Target, a nucleotidyl transferase AbiEii/AbiGii toxin family protein from Corallococcus exercitus: MIAAEKLRALCQQMDEYEQRKNPASRARDFYDLHACIRYARVDLTEHRALMEGIFASKDVPLGLLRLLPEERHREFHRRSWSAVEAAVTGEVLEPFDFYFDFVCAEVARLQAAGMV

Starting minibinder: NLSEEIQEKVVEVVKDFLSEKFKDYPSAKEKIENFLKLIRKQPLETLEEARQFANDNLFDSFSGITEESDDESDKILEEALEQLFEKLEKLYQ

Predicted complex (target, then binder):
Amino acid sequence: MIAAEKLRALCQQMDEYEQRKNPASRARDFYDLHACIRYARVDLTEHRALMEGIFASKDVPLGLLRLLPEERHREFHRRSWSAVEAAVTGEVLEPFDFYFDFVCAEVARLQAAGMV
Amino acid sequence: NLSEEIQEKVVEVVKDFLSEKFKDYPSAKEKIENFLKLIRKQPLETLEEARQFANDNLFDSFSGITEESDDESDKILEEALEQLFEKLEKLYQ
């Protein structure tokens, strides 16, 4: 499940995940999550056991997702948006905030479903 | 001038390192060129600036480099970041 792995990877960049030595900006993951959920029509609320297993495989508390919408993460991940723009040529991209906000809405859906 | 000389040294050191590090990956050439273009858009006059640049841009510039799982790519990129820091530290001595 590519979408679940990307959410886990974003949680692994947080200060609350102490195992990561060098947290890295990953604006690309927000762009990719939008593509997975919007166009591949992945519905993560239907995959609790998979989500739990993917997060557990790297010792990532699923509850860290509640923190992802915080503004500190928007600014941290925005820093790599230029690299995404360089790599995705020939396509008109939305601003980074569009993709960040989309992922925030997905986290809210997971919270409403009782998963985080 | 000195700023331009430093910038060209940074580009050469980064290009040489990444070319060797990722020599076996088919997509490396294009990804390296894009990364170097990002360097050229901003001055990296100090070690602190160069480390911040690498920390901000390496992962997204080389996303999917291995064509394997995201975990395998991330592992290689974490290693690359540490090794690049070492090269940059020597350059800015």

Nothing here is measured in a lab: every structure and every outcome is a computed prediction.

## Round 1: N34L+E78W

Problem: Binder N34, in helix 2, grazes target A86, while E78, in helix 4, forms a salt bridge with target R20. What does N34L+E78W do?

Solution: The pair is predicted to bind worse than the starting design. L34 only brushes target A86 and A87, and W78 lies against target R20, N22, P23 and A24. The new packing may not repay the lost salt bridge, though neither swap is tested alone.

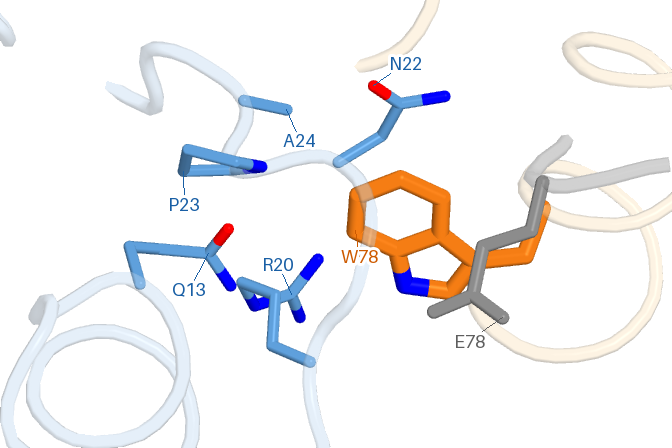
E78W beside target R20 and N22 to A24, with the old side chain gray, the new one orange and target residues blue. Dashes in these pictures mark polar contacts in a single prediction; the text follows the consensus of the predictions, so the two can differ.

## Round 2: Q52K+D60N

Problem: In binder helix 3, Q52 skims target R79. D60 packs against target R26, R28, S80 and V84, and hydrogen-bonds to S80 and the backbone of A27 and R28. How does Q52K+D60N fare?

Solution: The modelled interaction gets far weaker, and the binder has no reliable placement. Disturbed hydrogen bonds at position 60, or a lysine near the target's positive R79, could be responsible.

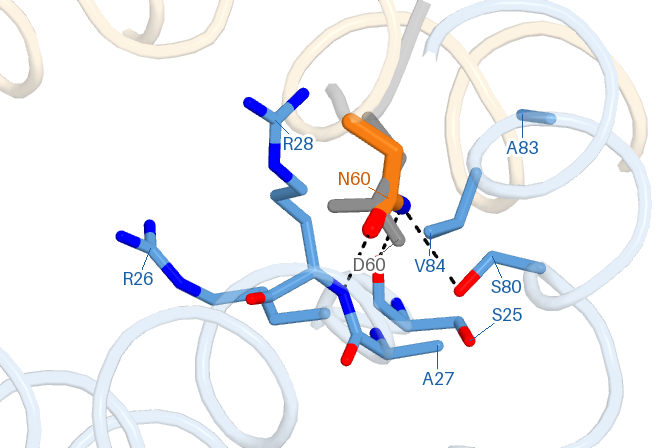
D60N among target S25 to R28, S80, A83 and V84.

## Round 3: E82D

Problem: Binder E82, in helix 4, has only glancing contact with target loop residue N22. What follows from E82D, which shortens the acid by one carbon?

Solution: The calculation disfavors it. D82 gains a hydrogen bond to target N22, so the contacts do not explain the loss. Aspartate's poorer fit to a helix may contribute.

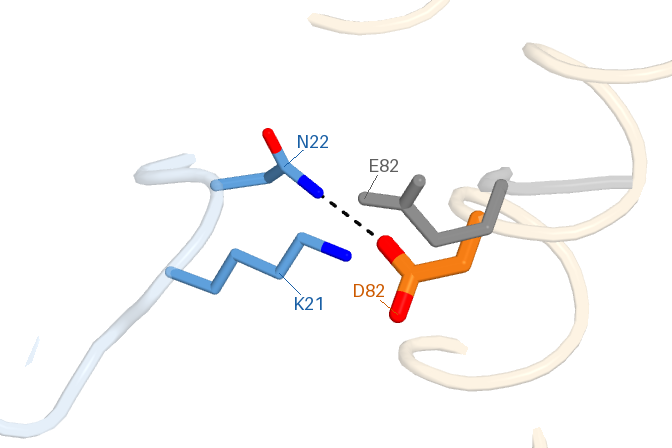
E82D next to target K21 and N22.

## Round 4: S63I+D74N

Problem: Binder S63, in a loop, just reaches target R28, and D74, in helix 4, makes a salt bridge with target R26. What is the effect of S63I+D74N?

Solution: It is predicted to weaken binding greatly, leaving the binder's position uncertain. Asparagine lacks the charge to pair with target R26, a plausible cause, but the bulkier loop residue may also matter.

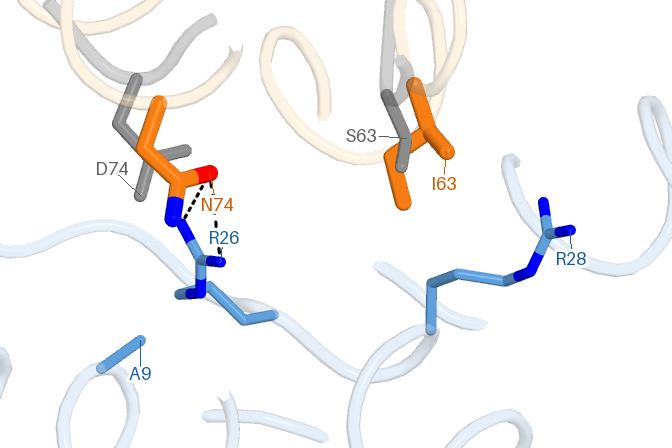
D74N and S63I with target A9, R26 and R28.

## Round 5: D56N+D60E

Problem: In binder helix 3, D56 rests against target R79, and D60 holds its hydrogen bonds to target A27, R28 and S80. How does D56N+D60E compare?

Solution: This design is predicted to bind much worse, and no dependable complex emerges. Glutamate may be too long for the niche at position 60, and N56 removes a negative charge beside a target arginine. Their shares cannot be separated.

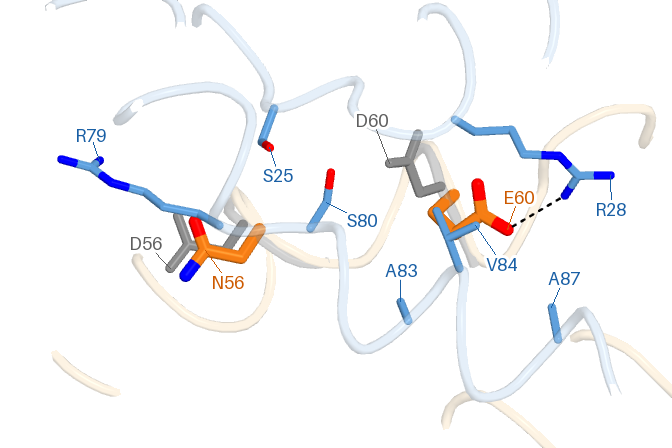
D60E and D56N near target R28, R79, S80 and V84.

## Round 6: D60V

Problem: Binder D60 both packs and hydrogen-bonds between the target's R26 to R28 stretch and its S80 helix. What happens with the small, nonpolar swap D60V?

Solution: The modelled interaction gets weaker. V60 keeps the packing on target R26, R28, S80 and V84 and adds A83, but loses the hydrogen bonds. Valine seems to fit the space without making up for them in this design.

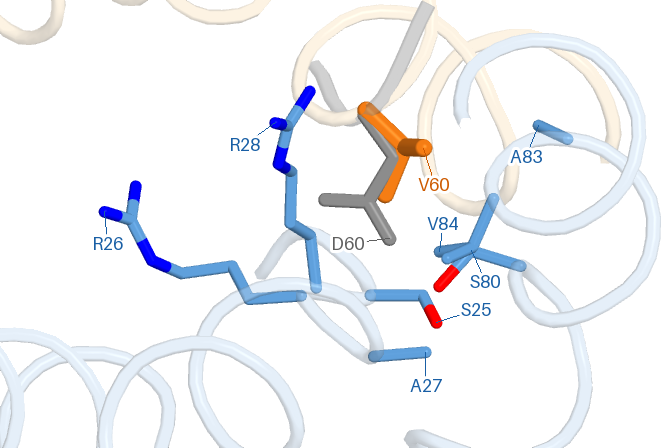
D60V amid target S25 to R28, S80, A83 and V84.

## Round 7: L38K+D71L

Problem: Binder L38, in helix 2, sits against target A83, and D71, in helix 4, pairs with target R8. What comes of L38K+D71L?

Solution: The calculation strongly disfavors it and cannot place the binder with confidence. One swap brings a charge to a nonpolar contact, and the other takes the acid out of a salt bridge. Either mismatch could account for the drop.

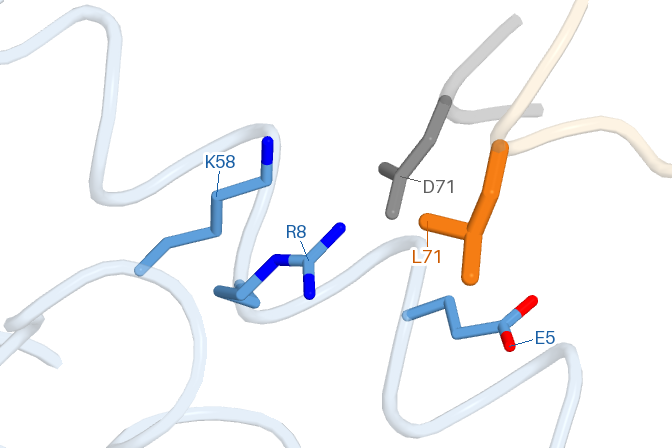
D71L facing target E5, R8 and K58.

## Round 8: N34I

Problem: The polar binder residue N34, in helix 2, hardly meets target A86. What does N34I change?

Solution: It is predicted to strengthen binding, and the design becomes the current lead. I34 packs against target A86, whose methyl group probably suits a hydrocarbon neighbor. Leucine only brushed that residue in round 1, so shape may matter too, although that design also carried E78W.

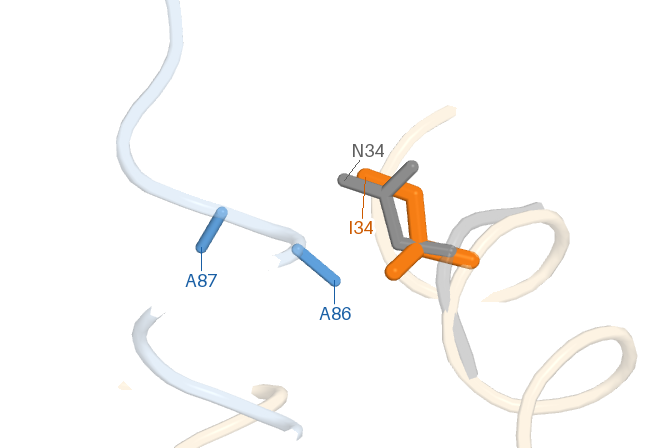
N34I beside target A86 and A87.

## Round 9: D60V

Problem: In the current lead, which carries I34, binder D60 still hydrogen-bonds to target A27, R28 and S80. How does D60V do in this setting?

Solution: It is predicted to bind worse than the current lead. V60 again adds packing on target A83 and gives up the hydrogen bonds, and having I34 does not appear to alter that trade.

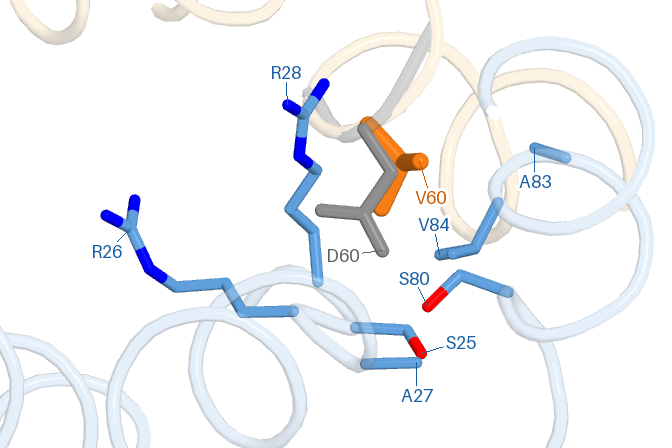
D60V with target S25 to R28, S80, A83 and V84.

## Round 10: F59H+E82D

Problem: Binder F59, in helix 3, packs against target A24, and E82 lightly touches target K21 and N22. Where does F59H+E82D leave the design?

Solution: Predicted binding is about the same, so the current lead stays. H59 packs against and hydrogen-bonds to target R26, and D82 hydrogen-bonds to target N22. These gains may be offset by the loss of packing on target A24 and between binder I34 and target A86.

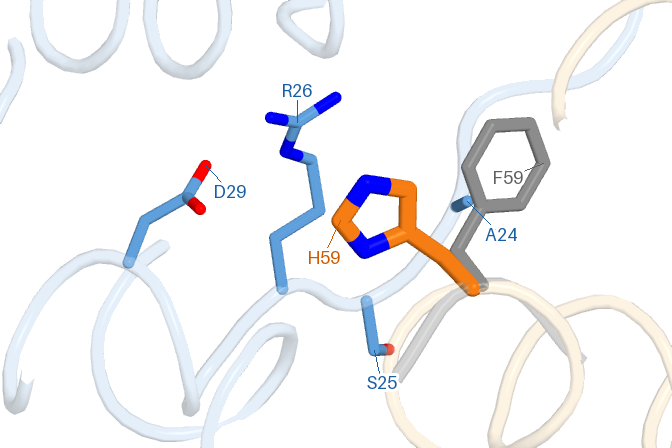
F59H near target A24, S25, R26 and D29.

## Round 11: D74Y+E82S

Problem: Along binder helix 4, D74 forms its salt bridge with target R26, and E82 grazes target K21 and N22. What does D74Y+E82S bring?

Solution: The modelled interaction gets much weaker. Y74 packs on target R20 and hydrogen-bonds to the backbone of N22, while S82 has no lasting contact. Binder L81 also leaves target N22, and binder D70 moves away from the like-charged target E5. Removing two acids from a helix that faces basic residues probably unsettles it.

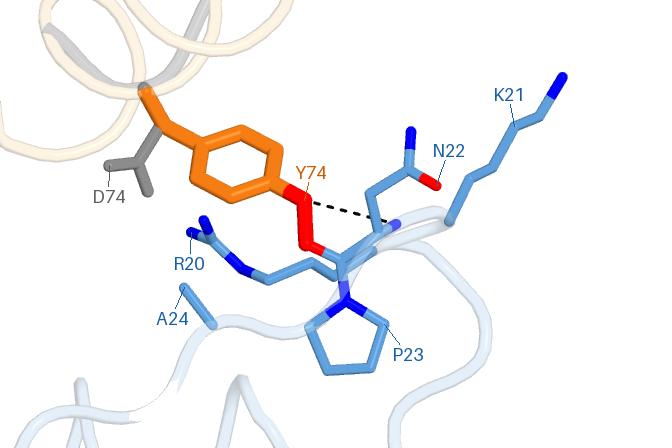
D74Y by target R20 to A24, with the old binder laid onto the new pose.

## Round 12: Q52E+D60E

Problem: Binder Q52 lies at the edge of target R79, and D60 nestles among target R26, R28, S80 and V84. What is the result of Q52E+D60E?

Solution: The pair is heavily disfavored by the calculation, with no trustworthy binding arrangement. D60E also appears in round 5, which suggests that keeping the charge cannot make up for extra length here, though it is never tested alone.

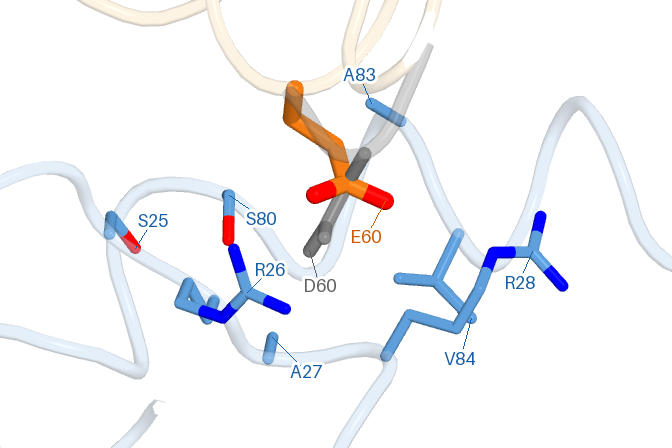
D60E among target S25 to R28, S80, A83 and V84.

## Round 13: K75E+E78D

Problem: In the current lead, neither K75 nor E78 of binder helix 4 keeps a steady contact with the target. What does K75E+E78D do?

Solution: The design is predicted to bind better and takes over as the current lead. E75 forms a salt bridge with target K58, and D78 forms one with target R20. Both pairings plausibly help on this positively charged surface, and neither can be credited alone.

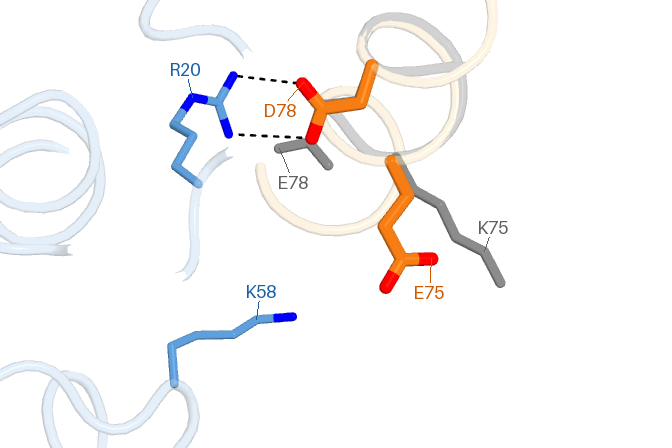
E78D and K75E with target R20 and K58.

## Round 14: F59Q+E82D

Problem: Binder F59 leans on target A24, while E82 makes passing contact with target K21 and N22. How does F59Q+E82D turn out?

Solution: It is predicted to weaken binding sharply. Q59 still packs on target A24 and adds a hydrogen bond to R26, and D82 hydrogen-bonds to target N22. These contacts do not account for the drop, though E82D alone was already disfavored in round 3.

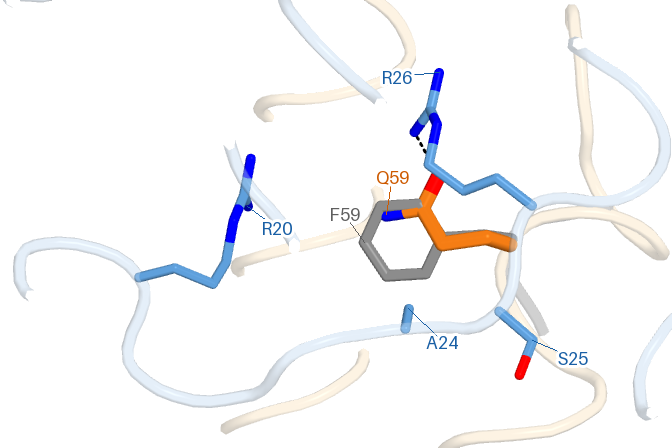
F59Q beside target R20 and A24 to R26.

## Round 15: N55L+D60V

Problem: In binder helix 3, N55 hydrogen-bonds to the backbone of target P23, and D60 to target A27, R28 and S80. What happens with N55L+D60V?

Solution: The calculation favors the pair, making this the current lead. L55 packs against target N22, and its backbone hydrogen-bonds to that of target S25. V60 makes the same contacts as in rounds 6 and 9, where it was disfavored. The difference may come from L55 or from the helix 4 salt bridges gained since then, but N55L is never tested alone.

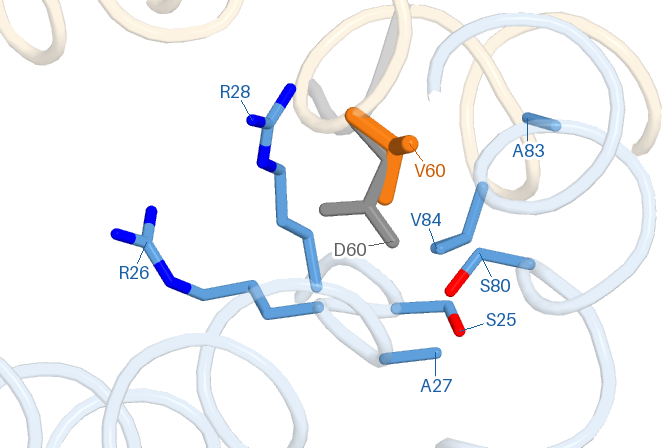
D60V between target S25 to R28 and S80, A83 and V84.

## Round 16: F59Q+E82D

Problem: In the current lead, binder E82 packs against target K21, forms a salt bridge with it and hydrogen-bonds to target N22. Binder F59 still covers target A24. How does F59Q+E82D do here?

Solution: The modelled interaction gets weaker. Q59 packs on target R26 instead of A24, and D82 keeps only the bond to target N22. Aspartate seems too short to engage target K21, and the lost A24 contact may add to the cost.

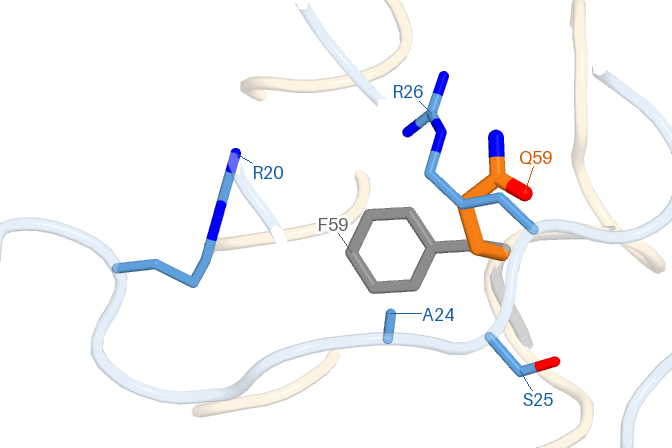
F59Q near target R20 and A24 to R26.

## Round 17: F85L

Problem: Binder F85, in helix 4, only skims target N22 in the current lead. What is the effect of F85L?

Solution: The variant is predicted to bind worse. L85 skims target N22 just as lightly, but binder E82 loses its packing on target K21 and its hydrogen bond to N22. The aromatic ring may work indirectly, by holding its neighbor in place.

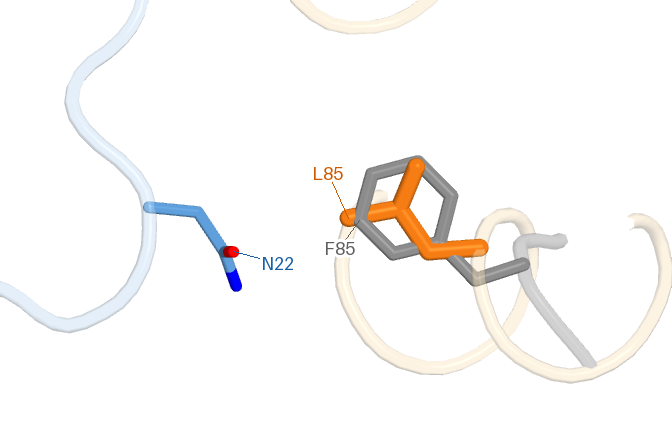
F85L next to target N22.

## Round 18: E5K+F59Q

Problem: Binder E5, in helix 1, has no consistent contact with the target, and binder F59 rests on target A24. What follows from E5K+F59Q?

Solution: The calculation disfavors the combination. K5 finds no steady partner either, and Q59 packs on target A24 and R26, but binder D56 loses a salt bridge with target R79. Giving up the ring may shift helix 3, although the charge reversal could also play a part.

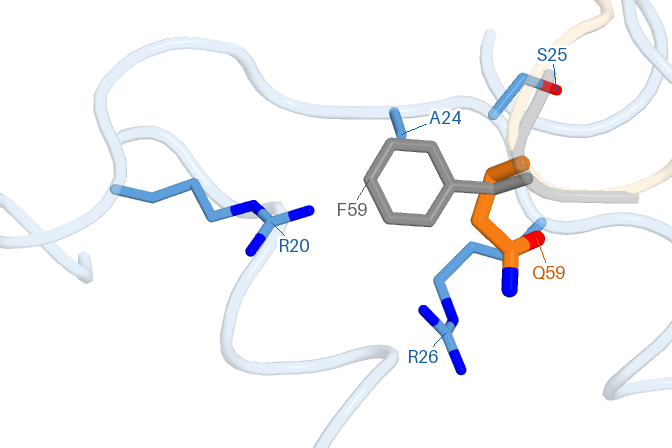
F59Q with target R20 and A24 to R26.

## Round 19: L55Q+F59Y

Problem: Binder L55 packs on target N22 and shares a backbone hydrogen bond with target S25, while F59 sits on target A24. How does L55Q+F59Y compare?

Solution: It is predicted to weaken binding. Q55 trades those contacts for a hydrogen bond to the backbone of target P23, as N55 had. Y59 stays on target A24 and adds a hydrogen bond to R20. Losing the leucine's contacts is a likely cause, though the tyrosine's effect is not isolated.

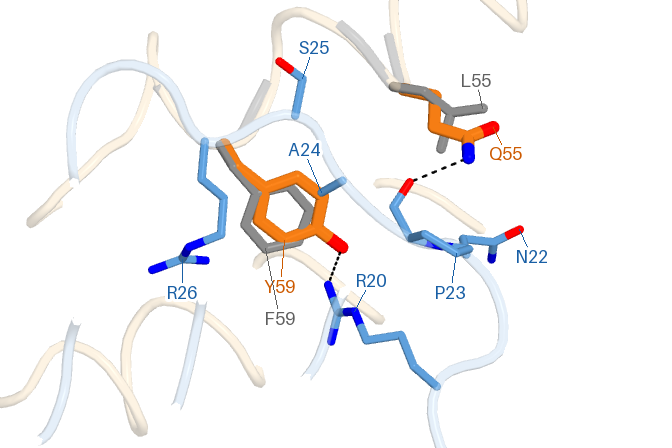
L55Q and F59Y along target R20 and N22 to R26.

## What this target wants

The best design comes from round 15 and carries N34I+N55L+D60V+K75E+E78D. It is predicted to bind far better than the starting design, with a confidently modelled interface.

Final sequence: NLSEEIQEKVVEVVKDFLSEKFKDYPSAKEKIEIFLKLIRKQPLETLEEARQFALDNLFVSFSGITEESDDESDEILDEALEQLFEKLEKLYQ

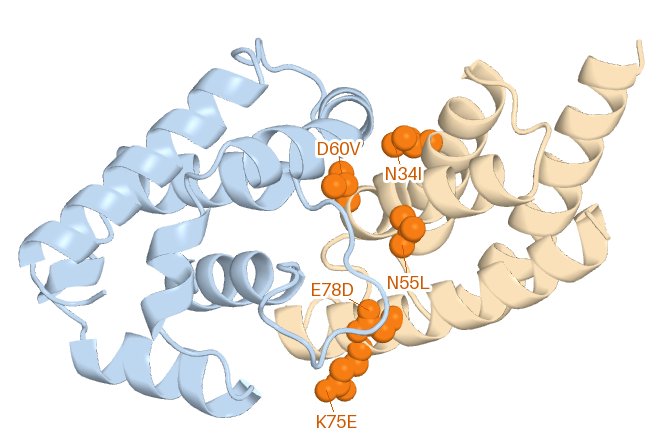
The whole final complex, with the target pale blue, the binder pale orange and the side chains that differ from the start as orange spheres.

The predictions favor a row of acids on binder helix 4. D70, D71, D74, E75, D78 and E82 pair with target K6, R8, R26, K58, R20 and K21, respectively, while binder D56 in helix 3 pairs with target R79. Length appears to matter as well as charge, with glutamate preferred over aspartate at position 82.

They also favor nonpolar packing, with binder I34 on target A86, L38 on A83, F59 on A24, and L55 and L81 on N22. Binder F85 is worth keeping despite its light contact. Position 60 appears to need a compact side chain: aspartate in the earlier leads, or valine in the design that also has L55, E75 and D78.

The calculations argue against removing the acids at 71 and 74, or placing lysine at 38, glutamine at 59, or asparagine or glutamate at 60, although all this evidence comes from paired swaps. An added hydrogen bond is not enough by itself, since several variants gain one and are still predicted to bind worse.